Designing a nanobody against a Paenibacillus permease

The target is a permease from Paenibacillus, or possibly one domain of it: MKKIMKKLSFWLPLLSSFVCLYNLSGADDKNLLLFLTSPLLLWLNPQLTDLHYSMNSERAFQFILYGIHFFFWLITGFIIDWMFARYKSKNKI

The starting nanobody: EVQLVESGGGLVQPGGSLTLSCAASGFLFFLYNMAWYRQAPGKKRELVAGVFVLGGTNYMDSVKGRFTISRDNAKNSVYLQMNSLRAEDTAVYYCAAQPLAYPDPAYWGQGTLVTVSS

In silico complex, binder last:
């Protein structure tokens, strides 16, 4: 239990990867789950639409979305882990 | 079932104004980019205006400054205010719903005719 809680920088990107794999399988109709689980993708929607228009590869574009999704949760995990480590440091005498 | 129901089309004189409305149902409206397209006789359907989920807008060059797109997520509706209408704006106008980060609409309305004539 303690190891699992200490490693949100492991678990959040892992869960992001499962969402991305679910999308890659074709089960996530119109990227709805992918966008619902990433505020950054929602915020970047206009820029991503423009990028999509300019790209020749649907597969390459889709993997850019996955990269953004994964990176967002990786950074979030590190921030939370850092905050948790700081709390533990403050409680040491 | 998905429905996009356009209204507000009609006959208007050059320089006049018209407001198109589109009522949406059957899908998560707030997660779709919404757009108005038009198709004149003998021409390809073209994007007129779009509004993104967070409120950003885009317009084709020929309508900038004359047309204004807006959306109301509480009413599941999208609007096109058309001012300073010209004869070349005569077309069937279509409401469309586009998935996030996709260039092509997933859902289309049946269209509403706008005629600009003396």
């Amino acid at each position: 239990m303690k190891k699992i809680m200490k490693k949100l920088s492991f678990w959040l990107p892992l869960l992001s990867s499962f969402v991305c794999l679910y999308n890659l399988s074709g089960a996530d109709d119109k990227n709805l789950l992918l966008f619902l689980t990433s505020p950054l993708l929602l915020w970047l929607n206009p820029q991503l639409t423009d990028l999509h228009y300019s790209m020749n590869s649907e597969r390459a574009f889709q993997f850019i979305l996955y990269g953004i999704h994964f990176f967002f949760w990786l950074i979030t995990g590190f921030i939370i882990d850092w905050m948790f480590a700081r709390y533990k440091s403050k409680n040491k005498i | 079932e998905v429905q996009l129901v356009e209204s507000g089309g009609g006959l208007v004189q050059p320089g006049g104004s018209l407001t198109l409305s589109c009522a949406a149902s059957g899908f998560l409206f707030f997660l779709y980019n919404m757009a108005w397209y038009r198709q004149a006789p003998g021409k390809k359907r073209e994007l007129v205006a779009g509004v993104f989920v967070l409120g950003g807008t885009n317009y084709m060059d020929s309508v900038k400054g004359r047309f204004t797109i807006s959306r109301d997520n509480a009413k599941n509706s999208v609007y096109l205010q058309m001012n300073s209408l010209r004869a070349e704006d005569t077309a069937v106008y279509y409401c469309a719903a586009q998935p996030l980060a996709y260039p092509d609409p997933a859902y289309w309305g049946q269209g509403t005719l706008v005629t600009v004539s003396s």

The site is largely helical. It offers the target's hydrophobic Leu32, Phe35, Leu36, Leu42, Trp43, Pro46, Leu48 and Phe61, its polar Asn45, Thr49, Asp50, His52 and Tyr53, and its loop residue Lys30. Every structure and binding verdict here comes from computation, not measurement. Numbering is sequential along each chain, not by an antibody scheme, and residues are the nanobody's unless assigned to the target.

1. Problem: Pro103 in CDR3 rests against target His52 and Tyr53. Is Pro103→Ser likely to gain or lose affinity? Solution: Likely to lose it, so the starting sequence remains the working design. The variant cannot be placed confidently on the target. Serine may lack both the ring surface and the backbone stiffness that suit these aromatic neighbours.

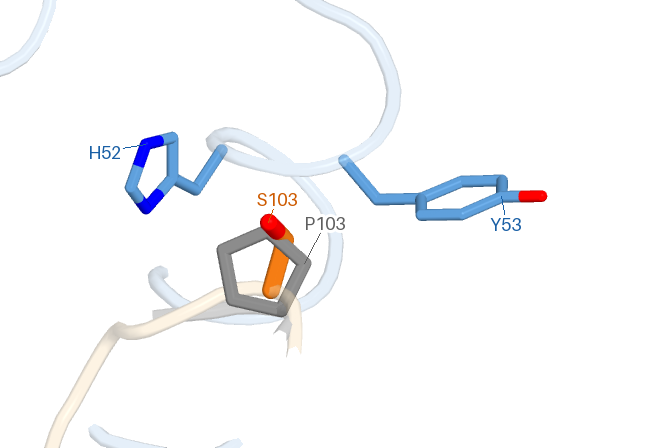
Pro103→Ser beside target His52 and Tyr53, with the old side chain gray, the new one orange and target residues blue. Each close-up shows one of several predicted models, with close polar atoms joined by dashes; the discussion ignores those that don't recur across predictions.

2. Problem: Asn33 in CDR1 hydrogen-bonds to target Asn45, and Phe52 in CDR2 covers target Pro46. In CDR3, Pro99 leans on target Lys30, which Tyr107 grazes. Can we order Asn33→Gln/Phe52→Pro/Pro99→Phe/Tyr107→His without worrying about losing binding? Solution: No, predicted binding drops. No reliable pose emerges, and the blame cannot be divided among the substitutions.

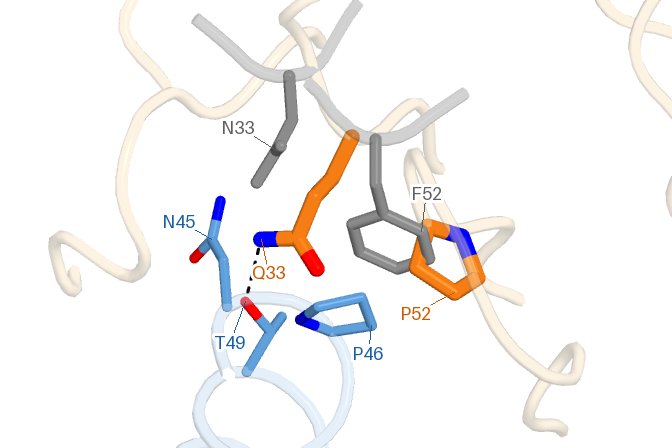
Asn33→Gln/Phe52→Pro with target Asn45, Pro46 and Thr49.

3. Problem: Leu31 in CDR1 meets target Leu32 and Leu36. In CDR2, Val53 brushes target Asn45 and Leu54 meets target Trp43, while Tyr102 in CDR3 lies against target His52. Is Leu31→Gln/Val53→Pro/Leu54→Ile/Tyr102→Leu an improvement over the working design? Solution: No, it is a predicted step backward. Its placement is uncertain, though a polar glutamine among leucines or a proline constraining CDR2 could be responsible.

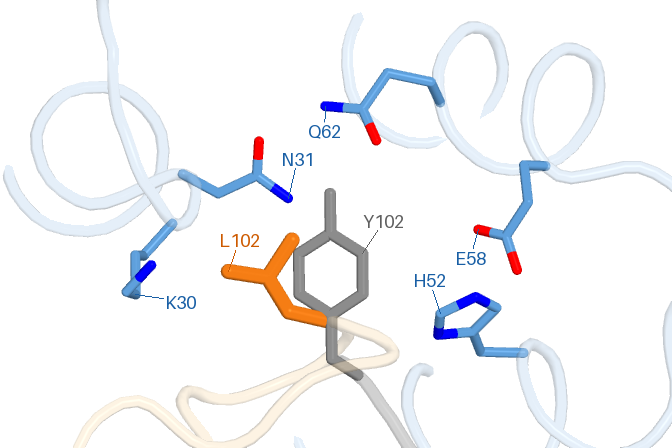
Tyr102→Leu with target Lys30, His52 and their neighbours.

4. Problem: Phe52 covers target Pro46, and Val53 just reaches target Asn45. Does Phe52→Ile/Val53→Tyr improve complementarity? Solution: No, computed binding worsens. There is no trustworthy pose to inspect, but losing a flat ring against proline and crowding the next position are both plausible causes.

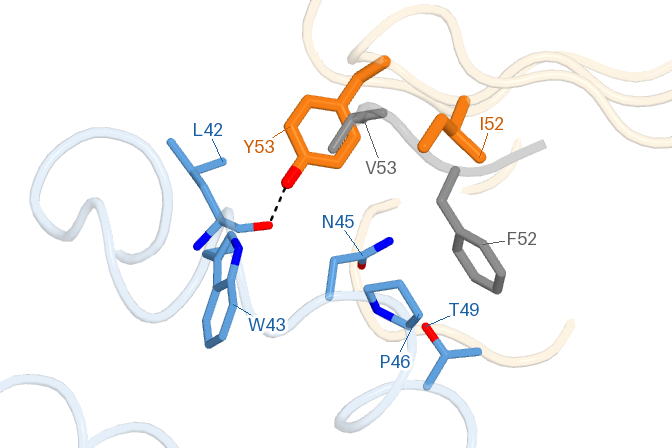
Phe52→Ile/Val53→Tyr near target Trp43, Asn45 and Pro46.

5. Problem: Ala101 in CDR3 nestles among target Phe35, Leu48 and Phe61, its backbone hydrogen-bonded to target Asn45 and His52. Is Ala101→His better, worse or a tie? Solution: Worse, by prediction. The variant finds no convincing position, perhaps because a bulky, polar ring fits this hydrophobic pocket poorly.

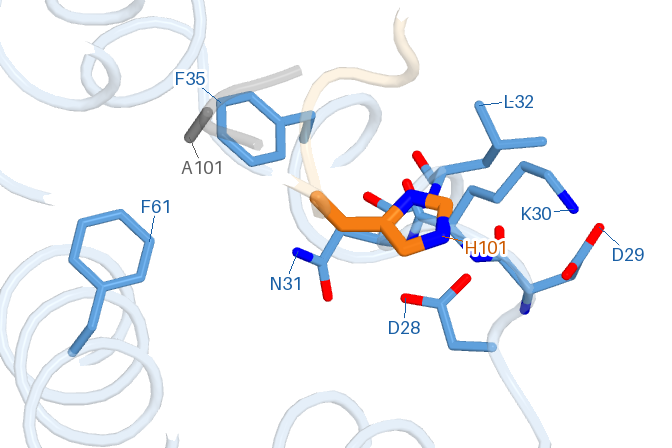
Ala101→His laid onto the earlier design's pose, near target Leu32, Phe35 and Phe61.

6. Problem: Gly56 in CDR2 has no stable contact, and Leu100 in CDR3 touches target Phe35 and Asn45. Assess whether Gly56→Trp/Leu100→Met gains or loses affinity. Solution: It is predicted to gain, and becomes the working design. Trp56 lies on target Trp43 and Pro46, while Met100 keeps leucine's partners and adds target Leu42. Leu54 also reaches that leucine, though Tyr102 slips off target His52. Broader hydrophobic burial probably explains the gain, but neither substitution can claim it alone.

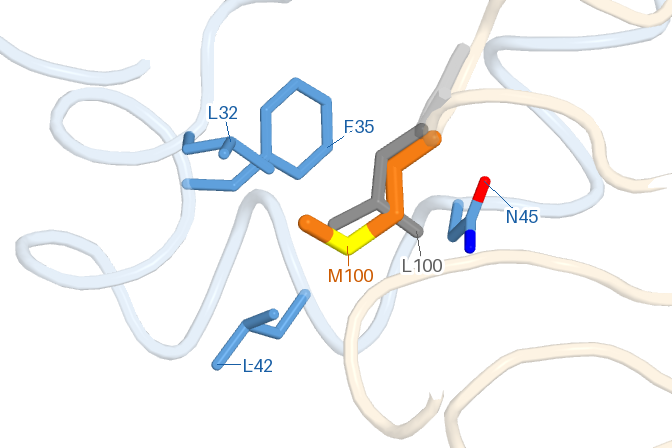
Leu100→Met among target Leu32, Phe35, Leu42 and Asn45.

7. Problem: Phe52 sits on target Pro46, and Ala101 in the pocket of target Phe35, Leu48 and Phe61. Can we order Phe52→Trp/Ala101→Val without risking binding? Solution: Yes, binding is expected to hold steady, though the pair is not adopted. Trp52 adds target Asn45 and Thr49, and Val101 keeps the pocket while adding a backbone hydrogen bond to target Thr49. Tyr102 shifts from target Lys30 to target His52. Keeping one position aromatic and the other small and nonpolar seems tolerable, but extra contacts need not help.

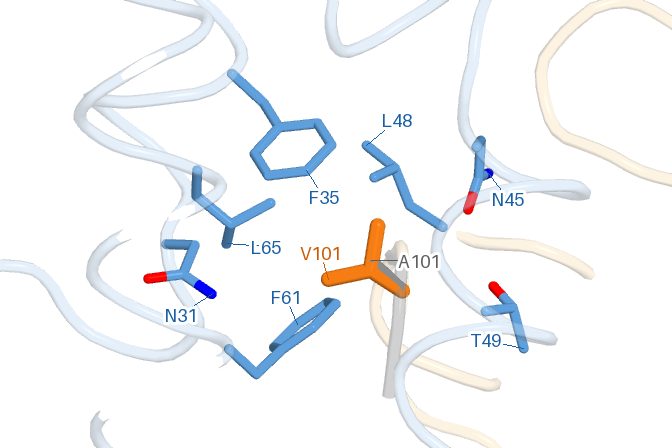
Ala101→Val amid target Phe35, Leu48, Thr49 and Phe61.

8. Problem: Asn58 in CDR2 makes no lasting contact with the target. Is Asn58→Arg an improvement over the working design? Solution: Yes, a predicted improvement, and we carry it forward. Arg58 forms a salt bridge with target Asp50. This substitution stands alone, so it earns the credit, most likely because its long, positive side chain reaches a carboxylate that asparagine cannot.

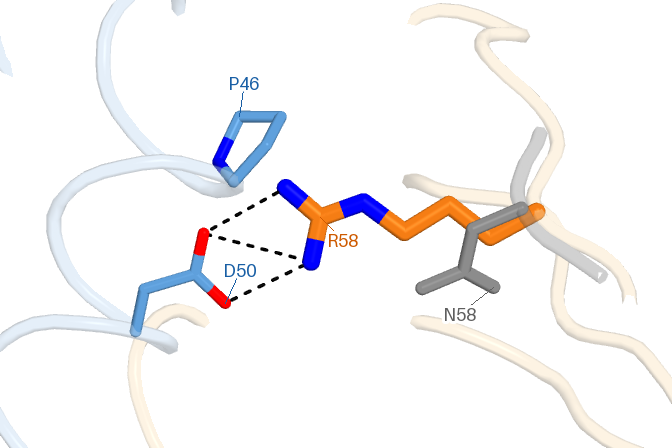
Asn58→Arg with target Pro46 and Asp50.

9. Problem: Ala106 in CDR3 only skims target Lys30. Does Ala106→Asp improve complementarity? Solution: No, modelled binding is about unchanged, and alanine stays. Asp106 forms a salt bridge with target Lys30, and the Ala101 backbone gains a hydrogen bond to target Thr49. Pairing with a loop lysine may barely repay the cost of restraining it and displacing water.

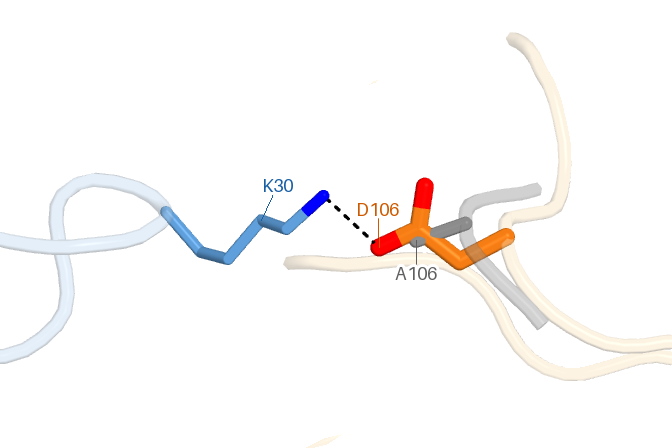
Ala106→Asp beside target Lys30.

10. Problem: Tyr102 is back against target His52 in the working design, and Ala106 grazes target Lys30. Tag Tyr102→Ser/Ala106→Asp as better, worse or tie. Solution: A computed tie, which we set aside. The salt bridge to target Lys30 reappears, while Ser102 merely brushes target Thr49 and His52. Since Asp106 alone is also neutral, the tyrosine ring appears dispensable.

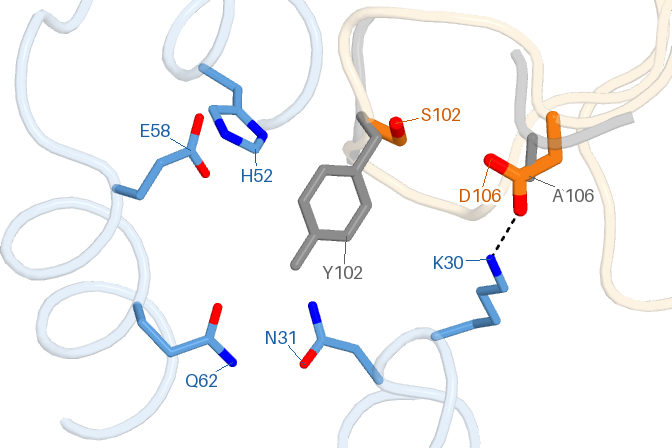
Tyr102→Ser/Ala106→Asp with target Lys30, His52 and nearby residues.

11. Problem: Arg58 pairs with target Asp50, and Met100 touches target Phe35, Leu42 and Asn45. Is Arg58→Asn/Met100→Leu likely to gain or lose affinity? Solution: It is predicted to lose a great deal, so arginine and methionine stay. The salt bridge disappears, and Leu100 misses target Leu42. The loss agrees with the benefit of arginine in variant 8; methionine may contribute too, but its share is not isolated.

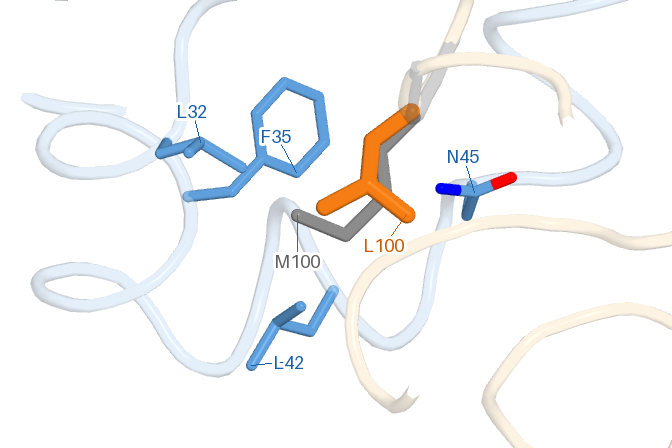
Met100→Leu with target Leu32, Phe35, Leu42 and Asn45.

12. Problem: Pro99 leans on target Lys30. Can we order Pro99→Asp without fear of weaker binding? Solution: Yes, predicted binding holds, although the working design keeps proline. Asp99 still lies against the lysine and adds a salt bridge to it. The Ala101 backbone gains a hydrogen bond to target Thr49, while Leu31 loses target Leu36. These shifts may cancel, or charge pairing at this lysine may again be worth little.

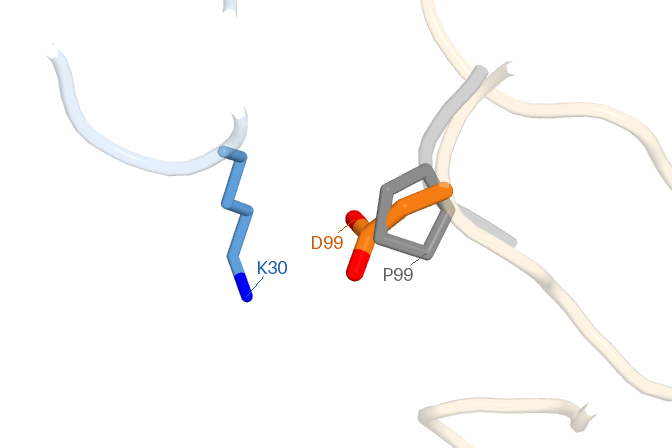
Pro99→Asp next to target Lys30.

13. Problem: In CDR1, Leu28 has no steady partner and Tyr32 skims target Lys30. Phe52 covers target Pro46, and Tyr102 meets target His52. Does Leu28→Val/Tyr32→Asn/Phe52→Met/Tyr102→His improve on the working design? Solution: No, it is a large predicted step backward. No dependable pose shows why. Every variant lacking an aromatic ring at nanobody position 52 has fared worse, which is suggestive, but each carries other substitutions.

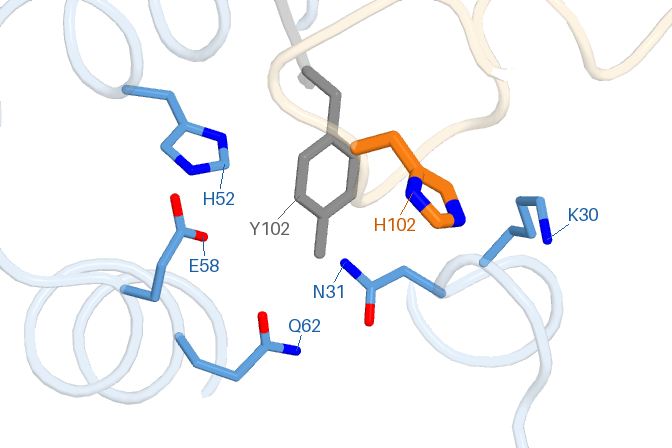
Tyr102→His laid onto the earlier design's pose, near target Lys30 and His52.

14. Problem: Phe30 in CDR1 and Gln98 and Asp104 in CDR3 make no persistent contact, whereas Tyr102 rests on target His52. Does Phe30→Ser/Gln98→Leu/Tyr102→Ser/Asp104→Glu improve the interface? Solution: Yes, computed binding improves, and this becomes the working design. Ser102 only grazes target Thr49 and His52, and the others still lack stable partners, so the contacts do not explain the gain.

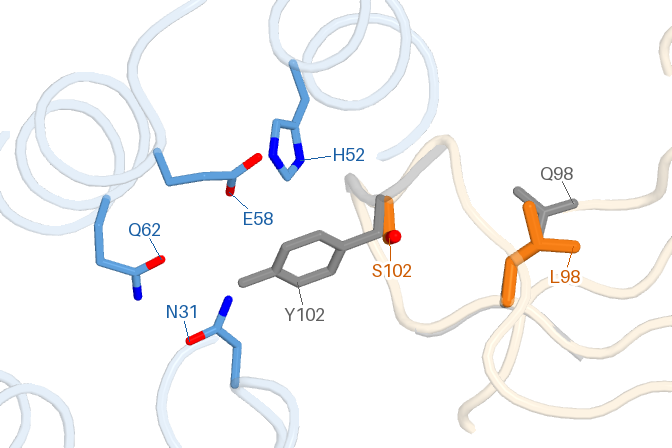
Gln98→Leu/Tyr102→Ser with target Asn31, His52, Glu58 and Gln62.

15. Problem: Ala101 occupies the pocket of target Phe35, Leu48 and Phe61, and Ala106 brushes target Lys30. Is Ala101→Leu/Ala106→Ile better, worse or a tie? Solution: Far worse in the prediction, so both alanines stay. Leu101 keeps the pocket and backbone hydrogen bonds and also presses on target Asn45 and Leu65, while Ile106 remains peripheral. However, Leu31 loses target Leu36 and Pro99 loses target Lys30. Leucine may wedge the neighbouring loops away, though isoleucine cannot be ruled out as a cause.

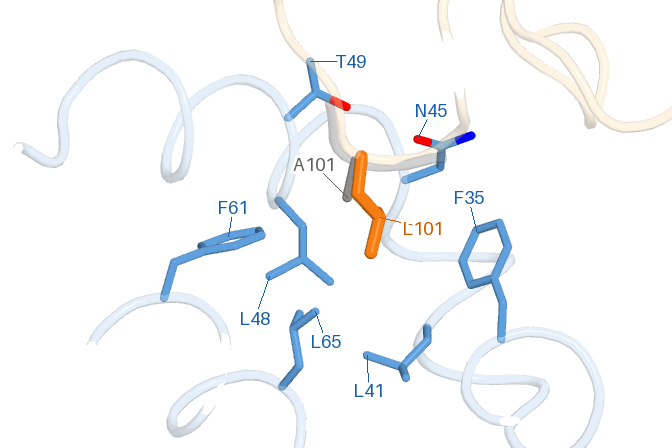
Ala101→Leu among target Phe35, Asn45, Leu48, Phe61 and Leu65.

16. Problem: Ser30 has no steady partner, Trp56 covers target Trp43 and Pro46, Arg58 pairs with target Asp50, and Met100 meets target Phe35, Leu42 and Asn45. Does Ser30→Phe/Trp56→Gly/Arg58→Asn/Met100→Leu gain or lose affinity? Solution: It is expected to lose heavily, and is discarded. Phe30, Gly56 and Asn58 hold no stable contacts, Leu100 retains only target Phe35, and Leu54 lets go of target Leu42. Removing hydrophobic coverage and the salt bridge together is the probable cause.

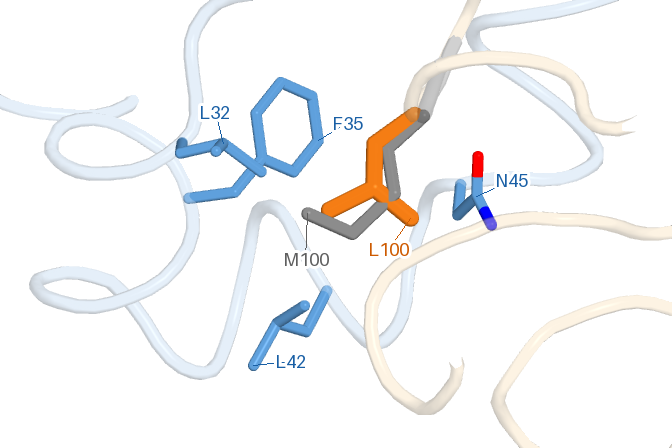
Met100→Leu beside target Leu32, Phe35, Leu42 and Asn45.

The best design overall is variant 14, which carries Phe30→Ser/Gly56→Trp/Asn58→Arg/Gln98→Leu/Leu100→Met/Tyr102→Ser/Asp104→Glu. It is predicted to bind far better than the start, with moderate confidence in the modelled interface.

Its sequence: EVQLVESGGGLVQPGGSLTLSCAASGFLFSLYNMAWYRQAPGKKRELVAGVFVLGWTRYMDSVKGRFTISRDNAKNSVYLQMNSLRAEDTAVYYCAALPMASPEPAYWGQGTLVTVSS

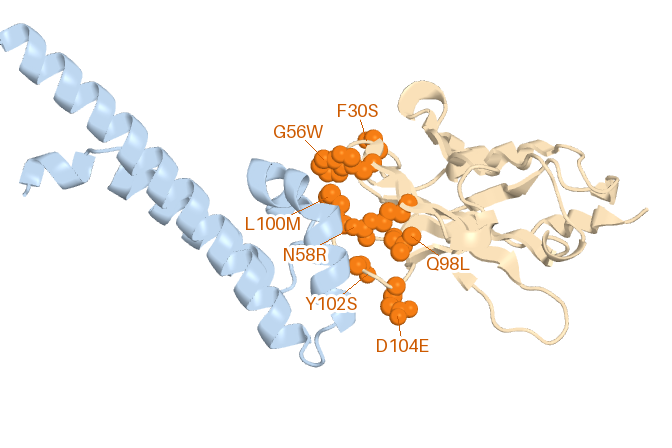
The final complex, with the target pale blue, the nanobody pale orange and side chains that differ from the start as orange spheres.

What, then, does this target want? The predictions favor a hydrophobic footprint anchored by polar contacts. In CDR3, they favor a small nonpolar residue at position 101 facing target Phe35, Leu48 and Phe61, with its backbone bonded to target Asn45 and His52, and Pro103 against target His52 and Tyr53. Trp56 and Met100, favored as a pair, extend coverage over target Leu42, Trp43 and Pro46. An aromatic residue at nanobody position 52 probably suits target Pro46. Leu31 and Leu54 supply further hydrophobic contact and Asn33 bonds to target Asn45, though none is tested alone.

Charge helps selectively: Arg58 opposite target Asp50 improves predicted binding, whereas aspartates facing target Lys30 leave it about level. The predictions argue against serine at nanobody position 103, against giving up Arg58 and, less cleanly, against bulky residues at position 101, even when they touch more of the target.